The binder covers a largely hydrophobic surface on an ester cyclase from Alphaproteobacteria. The patch consists of a helix bearing aromatic side chains, the proline-rich loop that follows it, and neighboring loops and strands that supply a more polar rim. All structures here are models, and the effects on binding are computed estimates that no experiment has checked.

Target sequence: MKLDHHTKKKVHFMDAIITGSDATQAARLDSLRRFYAAFSTGDAAELDEALTADWDEEPRNQGQDPGREPMKQFIAGVRQALPDLTIEIKEVVFGDQKVAVRAEMRGTHTADFFGVPATGRPYAIRLHEFHSFEGSQIAYTWHLEDWFGFLSQIGAWPVAPGGDEA

Starting binder: MRDFEDYSPEELRRILEEKKALAEEVEASGEYTPEAVYDLGLYASIFLNRSNELSKLVELAKALKEGDYEKAKRIAKEALDNGEPAIR

Backbone model:
């Protein structure tokens, strides 16, 4: 995404919608792109630019220590479960203290996912996140992913008993 | 099933209260029919998703899909015992 000279943009339907950005926010937007790109590419070194060393999140992933370095290992694990996942930033809203991101994670379920064998089915789920920053780096992330929707889309969530089919 | 964003906060609170009441009624009666366990599982899935308990969410889905309602019940009840509504 090319936002070196970015302004508020709503004209290109394939580009992310950016609201509230100014020159001081350009480096933070770059950090957001790097953070999500690390998931889409598997290049966890992007986190060295994107996150503070003591970055933390709510909720924490079960069993994961907080911080930038443990997040690199988490990304590697996600890529093993979902090898072709990508995250597309849909909208970024810069506020005074926090930045809101609306994103979408998509791919095809081609590998084992927590014991669910590959189904070959596509998925697209919403990510709604808030970030706070120290300088240009993300310091804290509040996140919600629609994992129930993921399981539904790949056919892992059953229909109700009684024979009803969706 | 409607996406989470399709419901107002007031609708979501009402739905959660109804599901909680149903879960309590089932527990009190001890009648864990497949339909009752499925509904309990749907309610529990909200807490598992919100807390990012992905492995337990998958285990619940698999148990329900396999018709292992005793296992599904145990997972769902543990999730409900550990969670609480964050809506109000």
């Amino acid at each position: 995404m090319k936002l070196d000279h970015h302004t508020k943009k709503k004209v290109h339907f394939m580009d992310a919608i950016i609201t509230g950005s100014d020159a001081t926010q350009a480096a933070r937007l770059d950090s957001l792109r790097r953070f999500y790109a690390a998931f889409s590419t598997g290049d966890a070194a992007e986190l060295d630019e994107a996150l503070t060393a003591d970055w933390d999140e709510e909720p924490r992933n079960q069993g994961q220590d907080p911080g930038r370095e443990p997040m690199k290992q988490f990304i590697a694990g996600v890529r093993q479960a979902l090898p072709d996942l990508t995250i597309e930033i849909k909208e970024v809203v810069f506020g005074d203290q926090k930045v809101a991101v609306r994103a979408e994670m998509r791919g095809t379920h081609t590998a084992d996912f927590f014991g669910v064998p590959a189904t070959g089915r596509p998925y697209a789920i919403r990510l709604h996140e808030f970030h706070s920053f120290e300088g240009s780096q993300i310091a804290y992330t509040w996140h919600l992913e629609d994992w129930f929707g993921f399981l539904s889309q790949i056919g892992a969530w059953p229909v109700a008993p009684g024979g009803d089919e969706a | 099933m409607r996406d989470f964003e399709d419901y107002s906060p007031e609708e979501l609170r009402r739905i959660l209260e109804e599901k909680k009441a149903l879960a309590e009624e089932v527990e009190a009666s001890g009648e864990y029919t497949p339909e009752a366990v499925y509904d309990l599982g749907l309610y529990a899935s909200i807490f598992l998703n919100r807390s990012n308990e992905l492995s337990k969410l998958v285990e619940l889905a698999k148990a329900l899909k396999e018709g292992d309602y005793e296992k599904a019940k145990r997972i769902a009840k543990e999730a409900l015992d550990n969670g609480e509504p964050a809506i109000r």

The design is an 88-residue minibinder that meets the target mainly through its second and third helices. Residue numbers above 88 belong to the target, and lower ones belong to the binder unless marked otherwise. Each trial makes substitutions in the current lead, the best design so far, and is compared with it.

## Trial 1: Y38W, L57W

Tyr38 in helix 2 hydrogen-bonds to target Trp157 and the Pro158 backbone, and lies along the loop through Pro161. Leu57 in helix 3 rests against Trp147 and Leu151. With tryptophan at both positions, predicted affinity falls sharply. No reliable binding pose emerges, perhaps because one or both sites lack room for an indole ring.

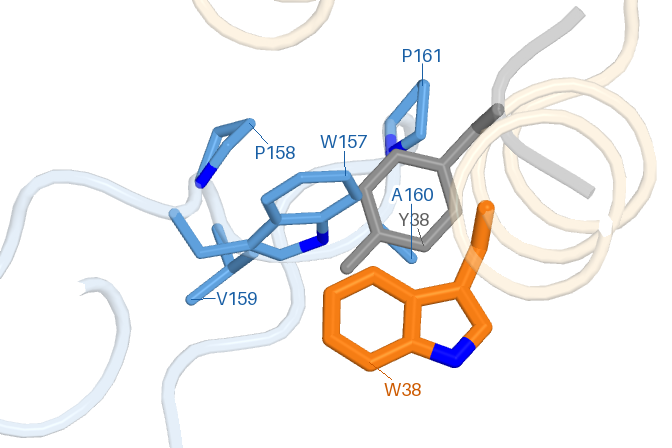
Y38W laid onto the earlier pose beside target Trp157 to Pro161, with the old side chain gray, the new one orange and target residues blue. Each close-up shows one of several predicted models, with close polar atoms joined by dashes; the text goes by what most predictions agree on, which may be fewer bonds.

## Trial 2: G41A, N49F, N52V, L60I

Gly41 grazes target Trp157, and Leu60 sits against it. Asn49 hydrogen-bonds to the backbone of Glu145, Trp147 and Phe148, while Asn52 bonds to target Asn61 and Trp147. The set is predicted to be very harmful, and the binder cannot be placed with confidence. Removing both asparagine amides is a plausible cause, since neither replacement side chain can form hydrogen bonds.

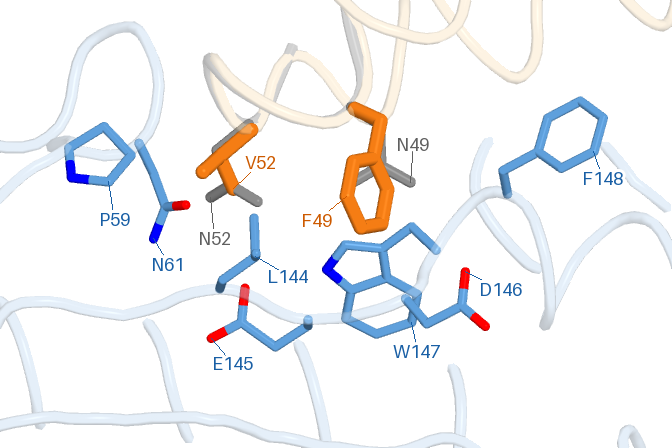
N49F and N52V with target Pro59, Asn61 and Leu144 to Phe148.

## Trial 3: E5A, S55N

Glu5, near the N-terminus, forms a salt bridge with target Arg126, and Ser55 in helix 3 touches Phe114. The pair is predicted to be harmless but no improvement, so the starting design remains the current lead. Asn55 still touches Phe114, whereas Ala5 has no lasting contact, suggesting that the salt bridge contributes little.

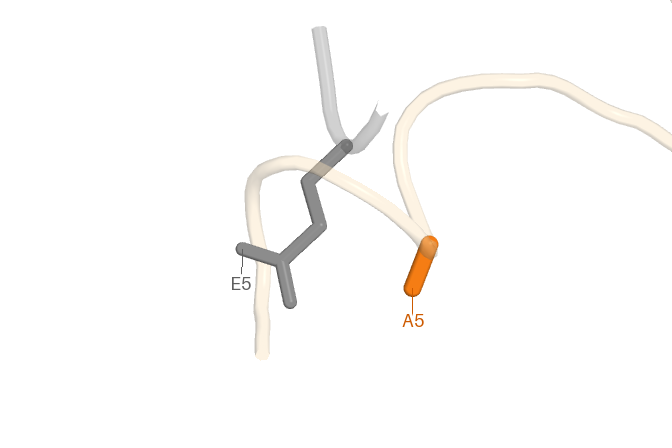
E5A with the old binder laid onto the new pose and no target residue near enough to draw.

## Trial 4: G41A, L54I

Gly41 in helix 2 only brushes target Trp157, and Leu54 in helix 3 nestles among Phe113, Phe114 and Trp147. Predicted affinity rises, and both substitutions are carried forward. The new residues keep the same partners, while Tyr38 gains packing against Trp157. Alanine may steady the helix, and isoleucine may fit the aromatic cluster better, but their effects cannot be separated.

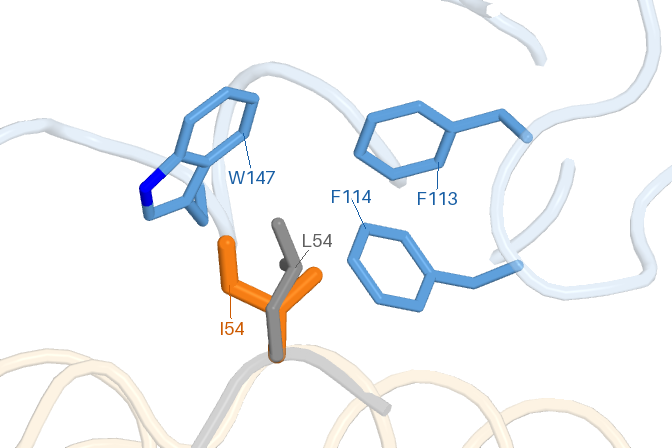
L54I among target Phe113, Phe114 and Trp147.

## Trial 5: D3F, S51A, E53N, K73A

In the current lead, Asp3 and Lys73 make no consistent target contact. Ser51, at the end of helix 2, grazes target Pro59, and Glu53 in the next loop grazes target Gln62. This combination is predicted to be helpful and becomes the current lead.

Phe3 now lies against Asp146, Asn53 against target Gln62, and Glu5 against His128 and Leu144. Ala51 stays marginal, Ala73 stays out of contact, and Val58 and Lys65 lose some packing. The gain may come from the new rim contacts or from removing negative charge near an acidic stretch of the target.

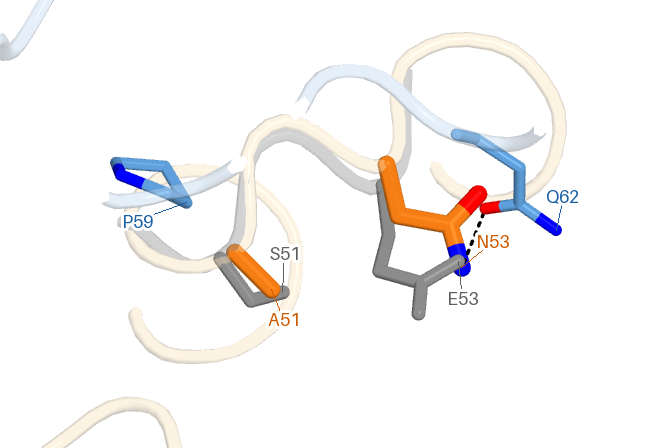
S51A and E53N beside target Pro59 and Gln62.

## Trial 6: Y38V, N49L, N53E, K65N

Tyr38 holds the target's proline-rich loop, and Asn49 bonds to the backbone around Trp147. Asn53 touches target Gln62, and Lys65 bonds to the Gly155 backbone. These substitutions are expected to hurt badly. Val38 loses contact with the loop, and Leu49 touches Trp147 without hydrogen bonds. Those losses probably dominate, since Glu53 keeps its partner and Asn65 finds the Ala156 backbone.

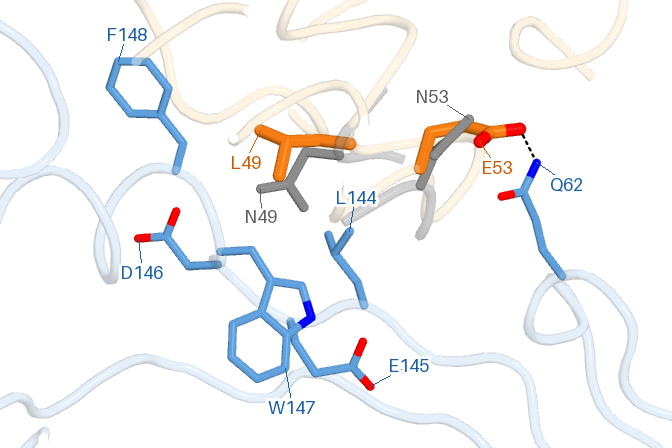
N49L and N53E with target Gln62 and Leu144 to Phe148.

## Trial 7: E35R, Y38W, A41L, L42F

Along helix 2, Glu35 skims target Pro161, Tyr38 spans Trp157 to Pro161, Ala41 touches Trp157, and Leu42 meets Phe148 and Trp157. Predicted affinity falls steeply. Trp38 reaches only Ala160 and Pro161, and the other new residues make no stable contact. The added bulk probably keeps the helix from settling against Trp157.

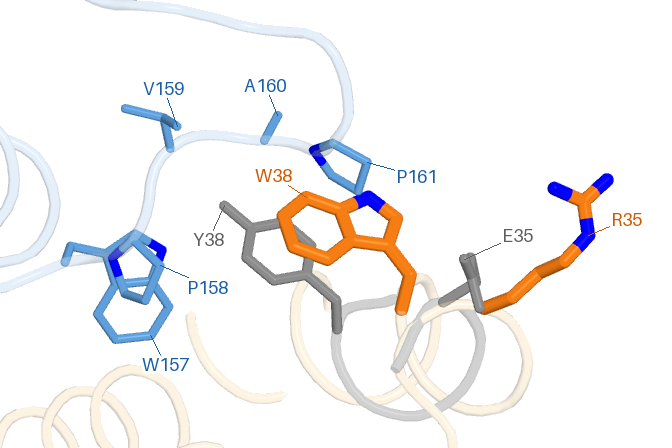
Y38W and E35R beside target Trp157 to Pro161.

## Trial 8: Y38Q, A41L

Tyr38 and Ala41 sit a helical turn apart, both against target Trp157. Replacing them is predicted to be strongly harmful. Neither new residue keeps hold of the target, and Pro34 parts from Pro161. Glutamine can hydrogen-bond but has no ring to lay against prolines, and leucine may be too large for the space alanine fills.

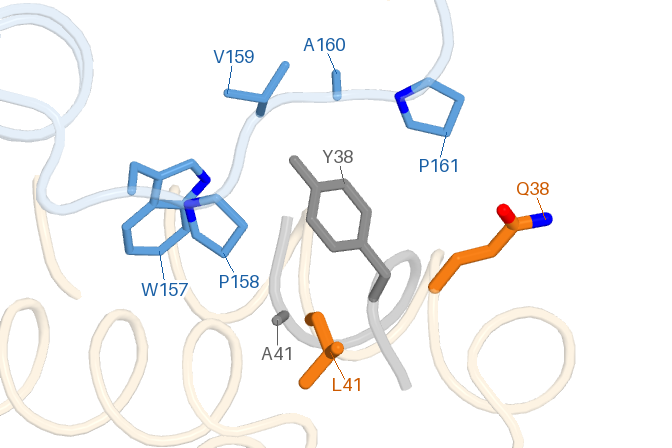
Y38Q and A41L with target Trp157 to Pro161.

## Trial 9: Y38F, L64R

Tyr38 hydrogen-bonds to target Trp157 and the Pro158 backbone, and Leu64 covers the same residues from helix 3. Predicted affinity falls by a wide margin. Phe38, lacking the hydroxyl, loses those bonds and touches only Ala160 and Pro161. Arg64 bonds to the loop's backbone but leaves Trp157. Either the missing hydroxyl or the lost hydrophobic cover could be responsible.

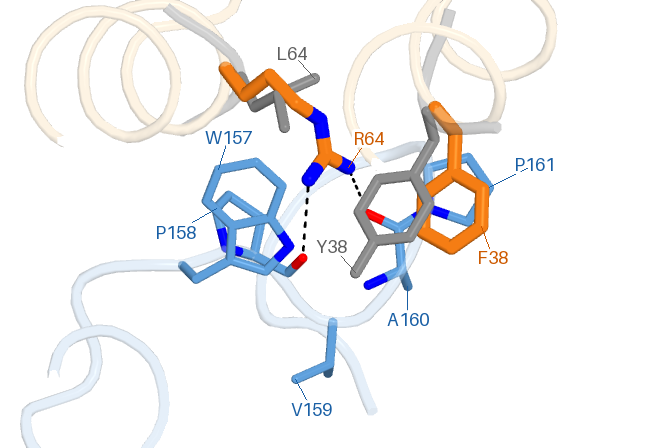
Y38F and L64R around target Trp157 to Pro161.

## Trial 10: L42F, A61V

Leu42 contacts target Phe148 and Trp157, while Ala61 faces Trp157 from helix 3. Enlarging both is expected to hurt greatly. Phe42 keeps only Phe148, Val61 touches Ala156 and Trp157, and the unchanged Tyr38 loses its hydrogen bonds. Extra volume around Trp157 seems to disturb the neighboring polar contacts.

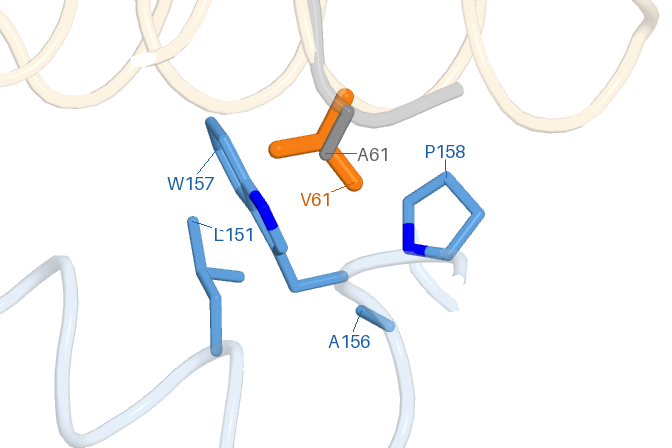
A61V with target Leu151, Ala156, Trp157 and Pro158.

## Trial 11: K20R, L42Q, N53D, A61H

Lys20 in helix 1 has no regular target partner, Leu42 and Ala61 both touch Trp157, and Asn53 meets target Gln62. Here predicted affinity falls far below that of the current lead. His61 gains a bond to the Ala156 backbone, but Gln42 loses contact and Tyr38 again loses its hydrogen bonds. Positions 20 and 53 show no change in contacts, which points to crowding or added polarity around Trp157.

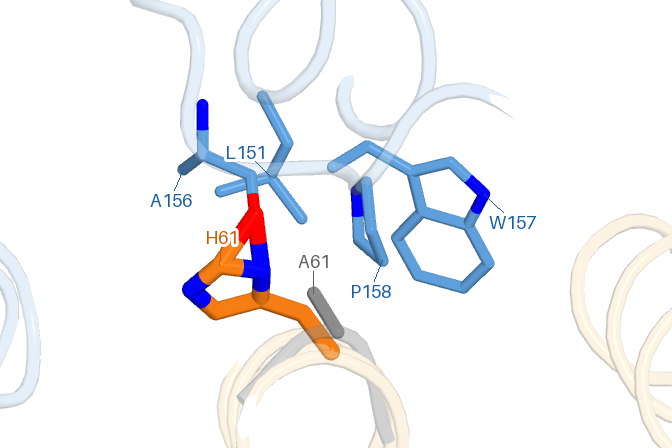
A61H beside target Leu151 and Ala156 to Pro158.

## Trial 12: E5D, I54L

Glu5 hydrogen-bonds to target His128 and lies against it and Leu144. Ile54 contacts Phe113, Phe114 and Trp147. The pair is predicted to be harmful. The shorter Asp5 keeps the bond but loses the packing, and Leu54 no longer reaches Phe113. This fits a preference for isoleucine suggested by trial 4, though neither trial isolates it.

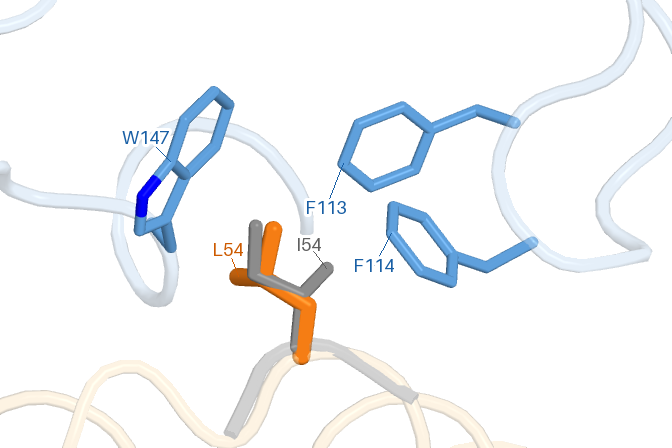
I54L among target Phe113, Phe114 and Trp147.

## Trial 13: N52K, N53Y

In the loop between helices 2 and 3, Asn52 bonds to target Asn61 and Trp147 and touches His143, while Asn53 rests on target Gln62. With lysine and tyrosine there, predicted affinity falls sharply. Lys52 merely skims the target loop around Pro59, and Tyr53 has no lasting contact. A long, charged side chain probably cannot reproduce the short amide's bonding geometry.

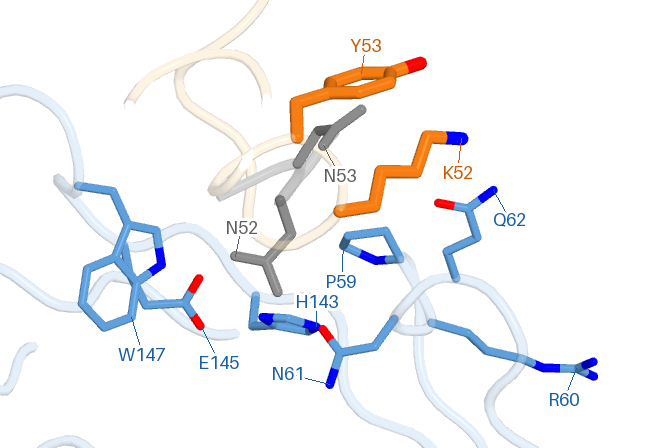
N52K and N53Y with target Pro59 to Gln62, His143, Glu145 and Trp147.

## Trial 14: A51V, L57K

Ala51 lightly touches target Pro59 and Arg60, and Leu57 sits on Trp147 and Leu151. These substitutions are expected to hurt severely. The model gives no dependable pose, so contacts cannot explain the result, but placing a charge against that hydrophobic surface is a likely cost.

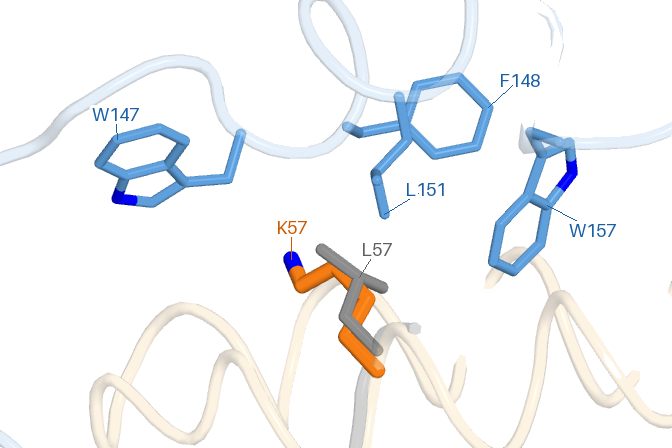
L57K with target Trp147, Phe148, Leu151 and Trp157.

## Trial 15: E35L, N49L

Glu35 is just within reach of target Pro161, and Asn49 bonds to the backbone of Glu145, Trp147 and Phe148. With leucine at both, predicted affinity falls. Leu35 remains marginal, and Leu49 lies against Trp147 and Phe148 without hydrogen bonds. Leucine is close to asparagine in size, so the loss probably reflects backbone groups left without a polar partner.

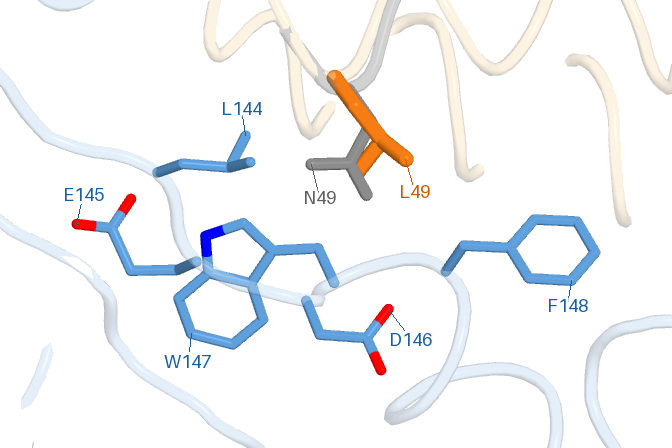
N49L beside target Leu144 to Phe148.

## Trial 16: Y38N, L60R, A61R, L64V

Tyr38, Leu60, Ala61 and Leu64 together surround target Trp157. Changing all four is predicted to be highly harmful, and no convincing complex results. The arginines likely bring too much charge and bulk into a hydrophobic pocket, while the shorter Asn38 and Val64 would offer less cover.

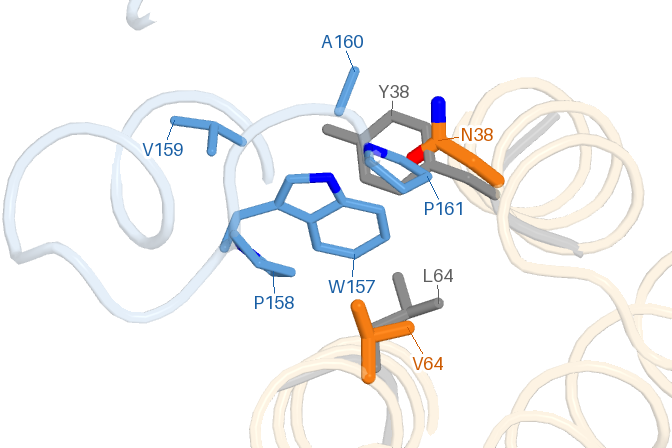
Y38N and L64V laid onto the earlier pose beside target Trp157 to Pro161.

## Trial 17: E35R, L42V, N49Q, K65R

Glu35 grazes target Pro161, and Leu42 contacts Phe148 and Trp157. Asn49 bonds to the backbone around Trp147, and Lys65 to that of Gly155. The set is expected to hurt. Val42 leaves Phe148 and only brushes Trp157, while Gln49 keeps the bonds to Trp147 and Phe148 but loses the one to Glu145. The arginines change little, although Lys62 loses its bond to Gly115. Several small losses of fit may add up.

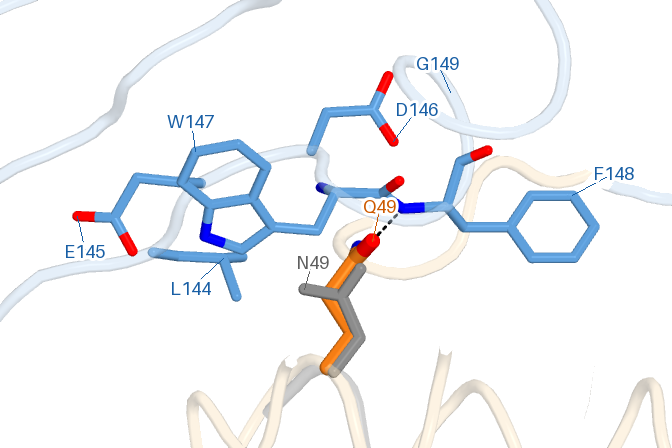
N49Q beside target Leu144 to Gly149.

## The resulting design

The best design overall comes from trial 5 and carries D3F, G41A, S51A, E53N, L54I and K73A. Its predicted affinity is far above that of the start, and its interface is modeled with confidence.

Final binder: MRFFEDYSPEELRRILEEKKALAEEVEASGEYTPEAVYDLALYASIFLNRANNISKLVELAKALKEGDYEKAARIAKEALDNGEPAIR

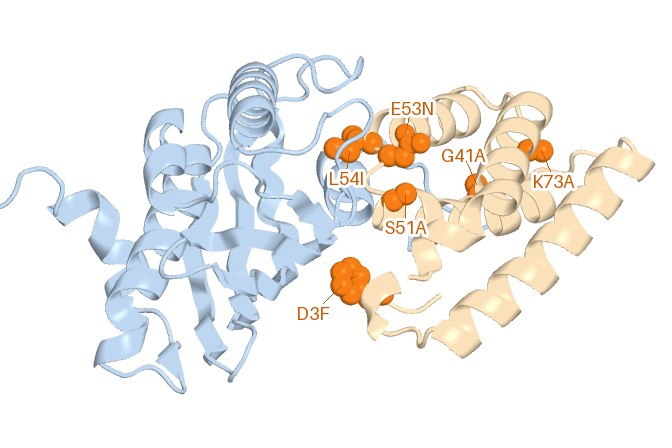
The whole final complex, with the target pale blue, the binder pale orange and side chains that differ from the start as orange spheres.

## What this target wants

The predictions favor a close-fitting hydrophobic pocket around target Trp157, with leucines at binder positions 42, 60 and 64 and small alanines at 41 and 61. They favor tyrosine at 38, whose ring follows the proline-rich loop while its hydroxyl supplies hydrogen bonds. Every variant replacing it fares far worse, though each also carries other substitutions.

Around target Trp147, the models prefer asparagines at 49 and 52 for hydrogen bonding, isoleucine at 54 against Phe113 and Phe114, and leucine at 57 against Leu151. The rim appears more adaptable: Phe3, Ala51 and Asn53 arrive together in an improved design, and the starting salt bridge from Glu5 to Arg126 seems dispensable.

The predictions argue against adding bulk around Trp157, putting charged or polar side chains at the hydrophobic positions, and exchanging Tyr38, Asn49 or Asn52 for residues that cannot make the same hydrogen bonds.